# Designing a minibinder against a putative transcription regulator

The target is a putative transcription regulator from Pseudomonadota.

Target sequence: MDVKRVEVAAFQVSGPQVRTRNQDEQQPQTARIGGLWGGFFAEGLAERISTRQPDSLVYGVYSGYESDASGYFDVTAAVAVTAPAPGHETVQVQGGPYLVFEGRGAMPQTVIDTWGRIWSYFEQHPGQRRFATDFEAYTGPDSVAVYIGIVE

Starting binder sequence: DEEEEIESVKESLEEAIDAAEDLLEALEDEEDSEELEEAMARFEMYGGFAYLIAYVSDEIEDDEIDRLKRKLYRLLRKIEKKLKKREQ

Predicted starting complex, target first:
């Protein structure tokens, strides 16, 4: 498996946020990520966030980790911004080394499969995840690049 | 690869439409069962990503994608109305 390491410069994103955990996302009464994305696009936020950088992709940003992958974390549906957008949560994506996992195909299955590969990878490489910020960059309508922060 | 992209988008939208139709059926039958819970979870997953896919595919010009987007939005409004009534 070819996993690419890249250096990411820190940047800010703004958008709506939910706090959840992977266990809750497996149950319909407690799952929150789907509704987050639905609200984000129904309200036109990708274009209406006032400080949006013109060339921003859409990002899904994971932050505020309570612990490791088993605890609570924040998910922000967002665009990159030049300054915190009033009325929205703002997250600083940490600068530093990331591993990039790419997926291509129909959504959401491609994103789901990509995260499966991520979890398998880090089971075989314990202790490498930083658990500061991780993010999905939606590079096209059938493509996603998931960036996982790692320790230096 | 433009052809693969268009087919992937169509597949993504079709899956969301199928999930939305299944949820509408479960809501019309007034299911309070595991079936309704499963239909809701599938719909929220596929529907959320279908919105994302519709946004990032905005510059793709394809008549079938446009038709699928319109059908999906119609289904989403129906579901919203049903869920609002159910909460009463």

All structures and effects on binding here are computed by a model, not measured.

## Both ends of the binding face

Round 1. What happens with E5T in binder helix 1 and Y55A in helix 2?

Prediction: Predicted affinity is about unchanged, and the starting design remains the current lead. T5 removes a negative charge beside target D142 and hydrogen bonds to target R104 and D142. A55 gives up the tyrosine's contacts with target F41, A46, E47 and V58. A gain at one site may offset a loss at the other.

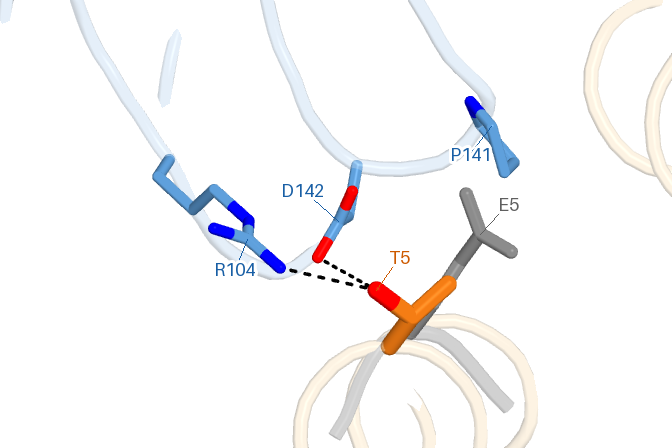
E5T near target R104, P141 and D142, with the old side chain gray, the new one orange and target residues blue. These views use one predicted model apiece and draw its polar contacts as dashes; some don't hold up in repeat predictions, and the text doesn't count them.

Round 2. How does the binder fare with E11W in helix 1 and F49Y in helix 2?

Prediction: It comes out ahead, and both changes are kept. W11 rests against target A106, as the glutamate did. Y49 stays on target M107 and P108 but trades V111 and Y138 for W37. Either aromatic side chain might cover the nonpolar surface better.

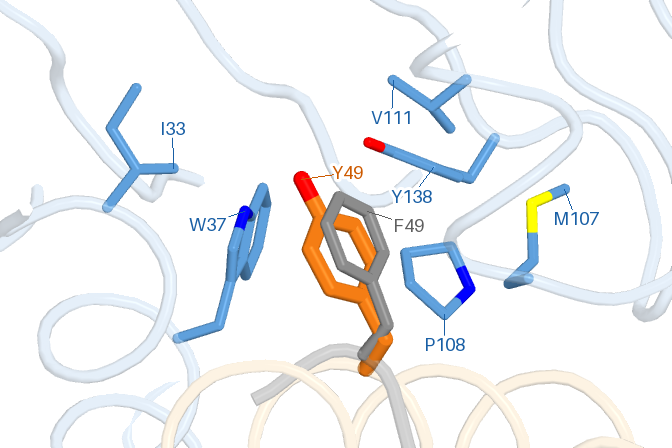
F49Y among target W37, M107, P108, V111 and Y138.

Round 3. What do E37D and A41M, both in helix 2, do?

Prediction: The modelled interface deteriorates, so neither is kept. The shorter D37 adds a hydrogen bond to target Q29 and touches P28, while M41 reaches beyond target P28 to Q26. Binder Y49 shifts from target W37 to V111. The added contacts do not explain the decline.

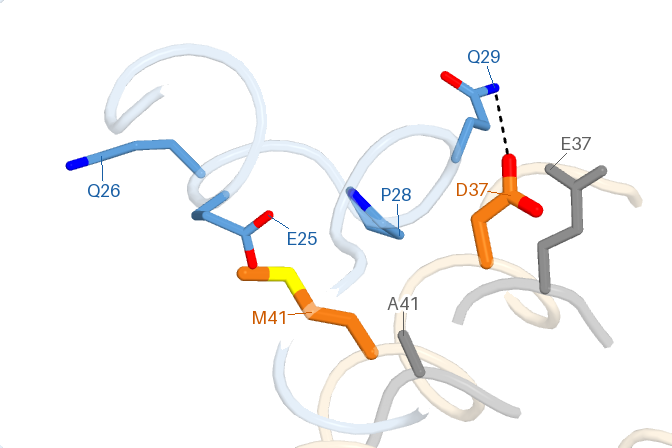
A41M and E37D beside target Q26, P28 and Q29.

## Around target F41 and P141

Round 4. What follows from D1Y at the binder's N-terminus, with E44K and L52E in helix 2?

Prediction: The variant is far less likely to bind, by the model, and is dropped. It cannot be placed reliably on the target. In the current lead, D1 and E44 make little contact, whereas L52 nestles among target W37, F41, V58 and Y138. Burying a charge in that hydrophobic patch is the likeliest cost.

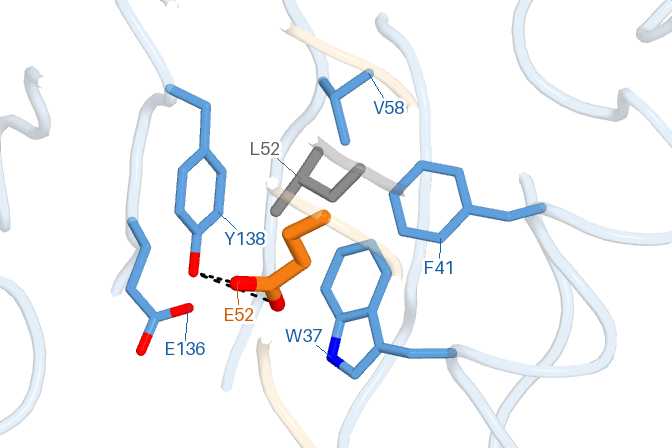
L52E with target W37, F41, V58 and Y138.

Round 5. What if the binder takes E5D and Y55G?

Prediction: Predicted affinity decreases sharply, and the current lead stands. No dependable pose emerges. D5 retains the negative charge that sat near target D142, while glycine removes the ring lying on target F41 and may loosen helix 2. Unlike in round 1, there may be nothing to compensate for losing Y55.

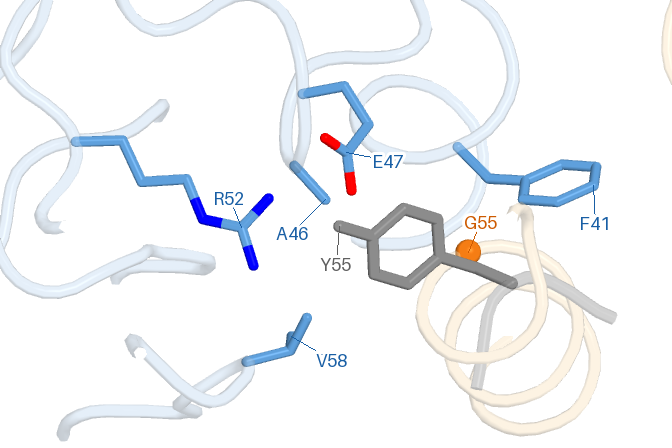
Y55G with target F41, A46, E47, R52 and V58.

Round 6. Where do E5M in helix 1 and V56L in helix 2 leave the design?

Prediction: The modelled interface improves, giving a new current lead. M5 lies against target P141 and D142 without the glutamate's like charge. L56 keeps target G140 and P141 and extends to Y138, although binder I60 leaves target P141. Less repulsion, fuller packing or both could account for the gain.

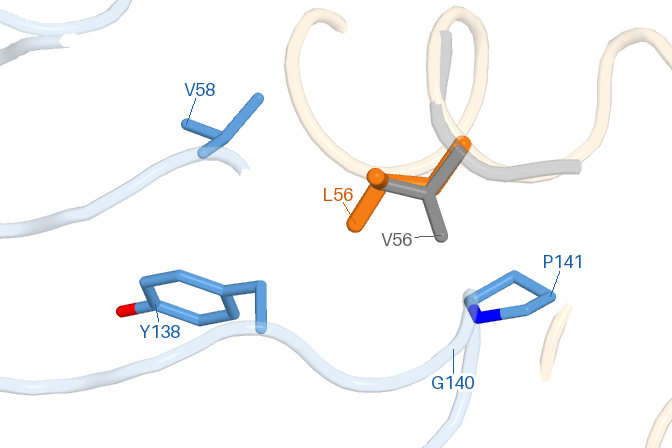
V56L beside target Y138, G140 and P141.

Round 7. What comes of the neighbouring binder changes Y55T and L56P?

Prediction: The pair comes out far behind and is discarded. The model finds no convincing bound arrangement. Threonine probably cannot span the tyrosine's site on target F41, A46, E47 and V58, and proline may distort the helix where L56 met target Y138, G140 and P141.

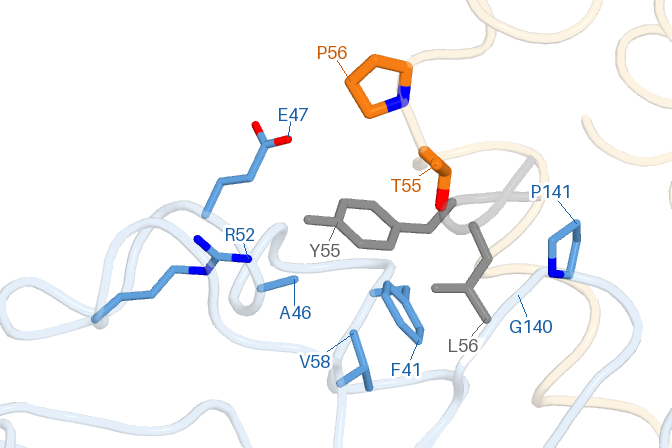
Y55T and L56P laid onto the earlier design's pose, near target F41, E47 and P141.

Round 8. How does the model respond to S8N in helix 1 and L52M in helix 2?

Prediction: Predicted affinity increases, and both changes carry forward. N8 keeps the serine's contact with target G105 and adds a hydrogen bond to target D142. Flexible, nonpolar M52 stays on target W37, F41 and Y138 but leaves V58, and binder L56 loses target Y138. The new hydrogen bond is a plausible contributor, though it is not tested alone.

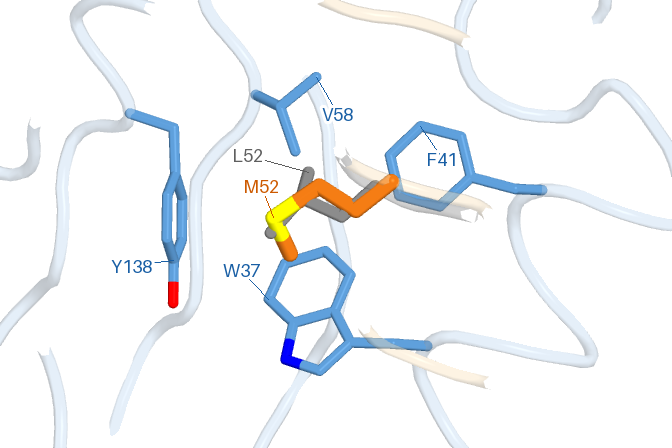
L52M among target W37, F41, V58 and Y138.

Round 9. What about S12R in helix 1, with Y51R and M52F in helix 2?

Prediction: By the model, binding becomes much less likely, and none is kept. The variant's placement is uncertain. In the current lead, S12 hydrogen bonds to the backbone of target M107, Y51 covers target G38, F41 and A42, and M52 sits in the aromatic patch. Long, charged arginines and a rigid ring may fit these sites poorly.

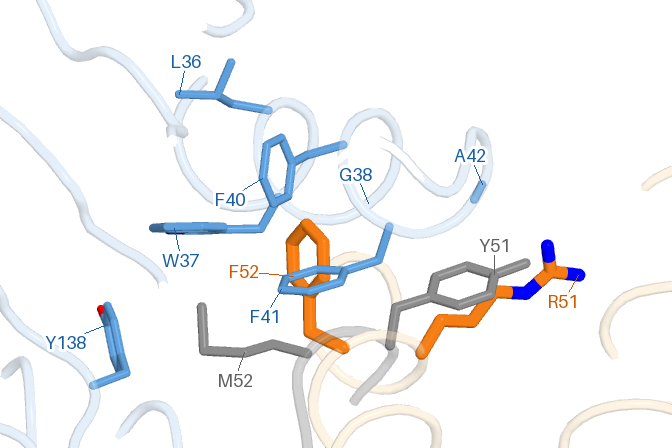
Y51R and M52F laid onto the earlier design's pose, near target W37, G38, F41 and Y138.

## From target P28 across to M107 and F41

Round 10. What is the effect of A41L and Y49H in binder helix 2?

Prediction: The design falls behind the current lead and is set aside. L41 touches target P28, as alanine did. The smaller, more polar H49 holds target P108 but loses W37 and M107, suggesting that this site prefers a larger ring.

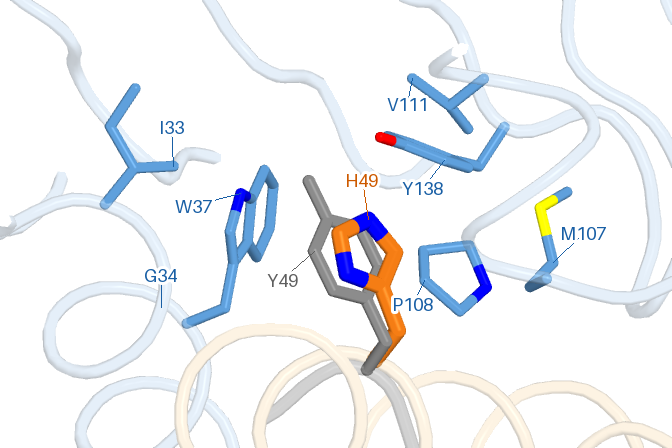
Y49H with target W37, M107 and P108.

Round 11. How do the binder changes M5F and Y55I turn out?

Prediction: The modelled interface deteriorates badly, and both are dropped. F5 preserves the contacts with target P141 and D142. I55 reaches only target F41, losing A46 and the hydrogen bond to E47, while binder L56 leaves target G140. Isoleucine's shorter reach and missing hydroxyl may matter, but round 1 tolerates alanine here, so the accompanying change probably counts too.

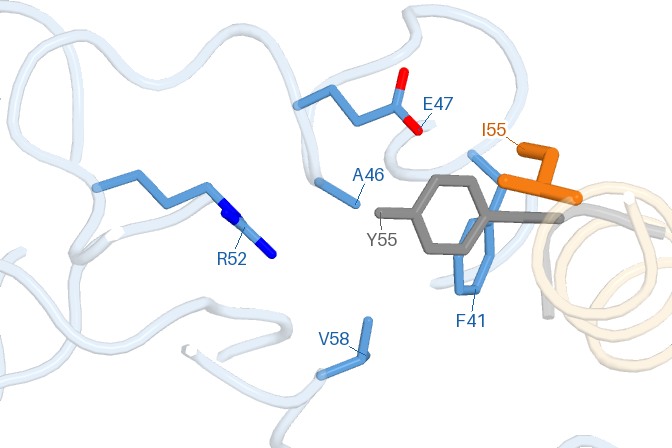
Y55I with target F41, A46 and E47.

Round 12. What happens when binder helix 1 takes N8Q and S12P?

Prediction: Predicted affinity decreases steeply, leaving the current lead in place. Q8 hydrogen bonds to the backbone of target A106 instead of to D142. P12 touches target A106 and M107 but lacks the serine's hydrogen bond to the M107 backbone. That loss, or proline straining the helix, could be responsible.

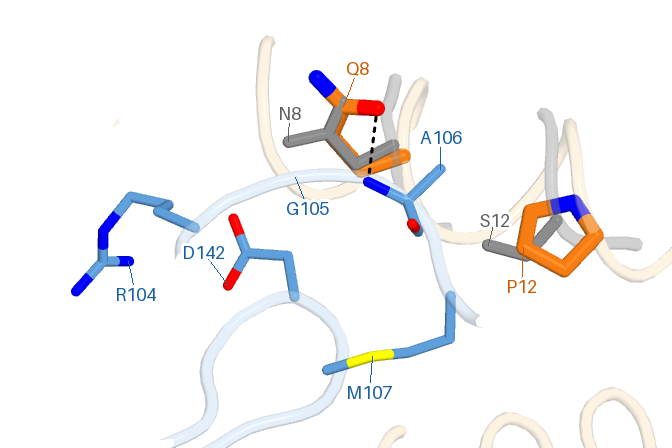
N8Q and S12P beside target G105, A106, M107 and D142.

Round 13. How do E44R and I53L in helix 2 compare with the current lead?

Prediction: This variant is less likely to bind, by the model, and is not kept. R44 only grazes target G34 and G35, like the glutamate. I53 sat against target M107 and P141, whereas L53 merely brushes P141, so leucine's different branching may suit the site less well.

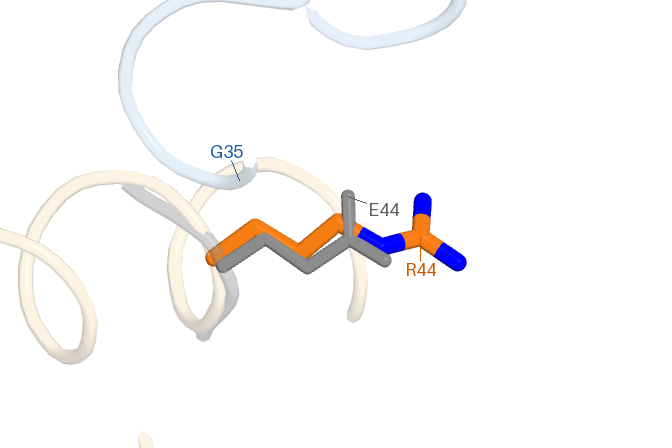
E44R near target G35.

Round 14. What results from V9L in helix 1 and A41I in helix 2?

Prediction: The pair comes out behind and is dropped. L9 still meets target P141, but binder I53 no longer does. I41 adds target Q29 to the alanine's contact with P28. The bulkier side chains may disturb the fit, though the contacts give no clear cause.

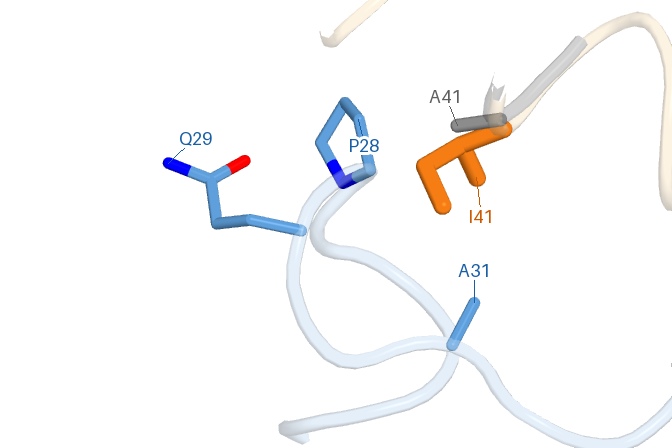
A41I beside target P28, Q29 and A31.

Round 15. What do M45L and I53V in helix 2, with I65V in helix 3, do?

Prediction: Predicted affinity increases, and all three join the current lead. L45 keeps target P108 but loses I112, and V53 keeps target M107 but loses P141. Binder position 65 has no lasting target contact before or after. The contacts do not explain this gain.

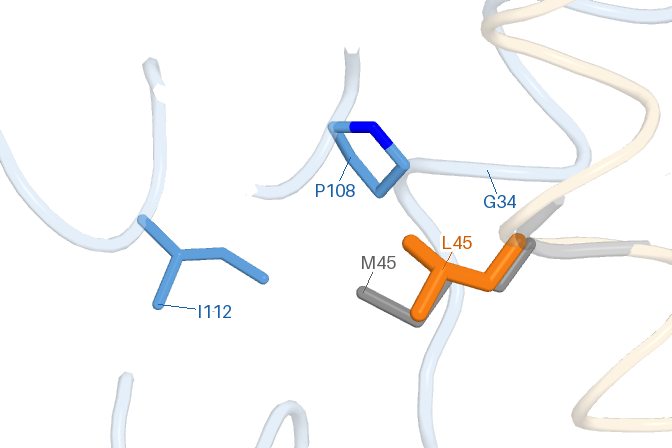
M45L with target G34, P108 and I112.

Round 16. How does the binder fare with A41N and M52F in helix 2?

Prediction: The modelled interface deteriorates greatly, and neither is kept. N41 adds a hydrogen bond to the backbone of target P28. F52 retains target W37, F41 and Y138 and adds V58. These extra contacts do not account for the result, though a rigid ring might crowd the patch.

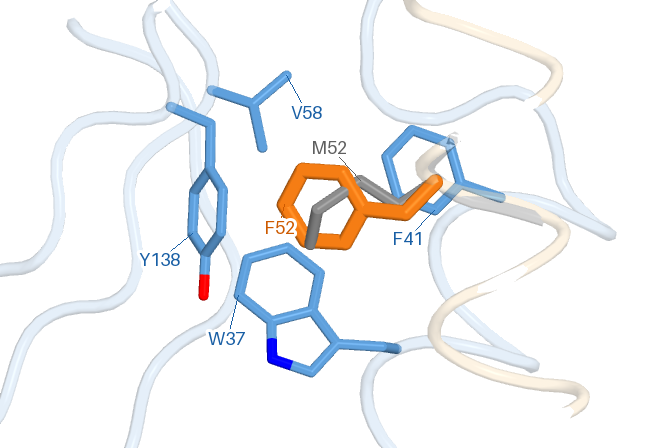
M52F among target W37, F41, V58 and Y138.

## The whole interface

The best design is the one from round 15, far ahead of the start in the prediction and with a confidently modelled interface. It carries E5M, S8N, E11W, M45L, F49Y, L52M, I53V, V56L and I65V.

Final binder sequence: DEEEMIENVKWSLEEAIDAAEDLLEALEDEEDSEELEEAMARFELYGGYAYMVAYLSDEIEDDEVDRLKRKLYRLLRKIEKKLKKREQ

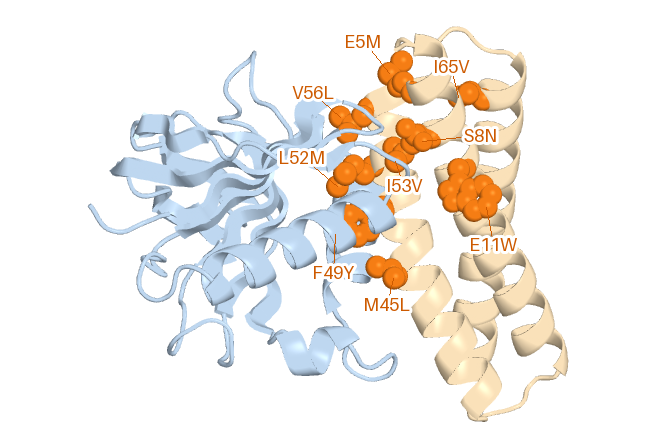
The final complex, with the target pale blue, the binder pale orange and side chains that differ from the start as orange spheres.

Because changes always come in groups, preferences at single positions are inferences. On binder helix 1, the predictions favor an uncharged residue such as methionine at position 5 and a hydrogen-bonding asparagine at 8, both beside target D142. They also favor W11 against target A106 and a small serine at 12, bonded to the backbone of target M107.

On binder helix 2, they favor a largely hydrophobic face. Y49 covers target W37, M107 and P108, a flexible methionine at 52 fills the patch of target W37, F41 and Y138, and aliphatic L45, V53 and L56 lie alongside. Binder Y51 and Y55 both rest on target F41, with Y55 also hydrogen bonding to target E47.

The predictions argue against proline or glycine at the helical contact sites tried, charge at binder positions 12, 51 or 52, phenylalanine at 52, and side chains larger than alanine at 41. They also favor keeping Y55, whose replacement is tolerated only when alanine comes paired with E5T.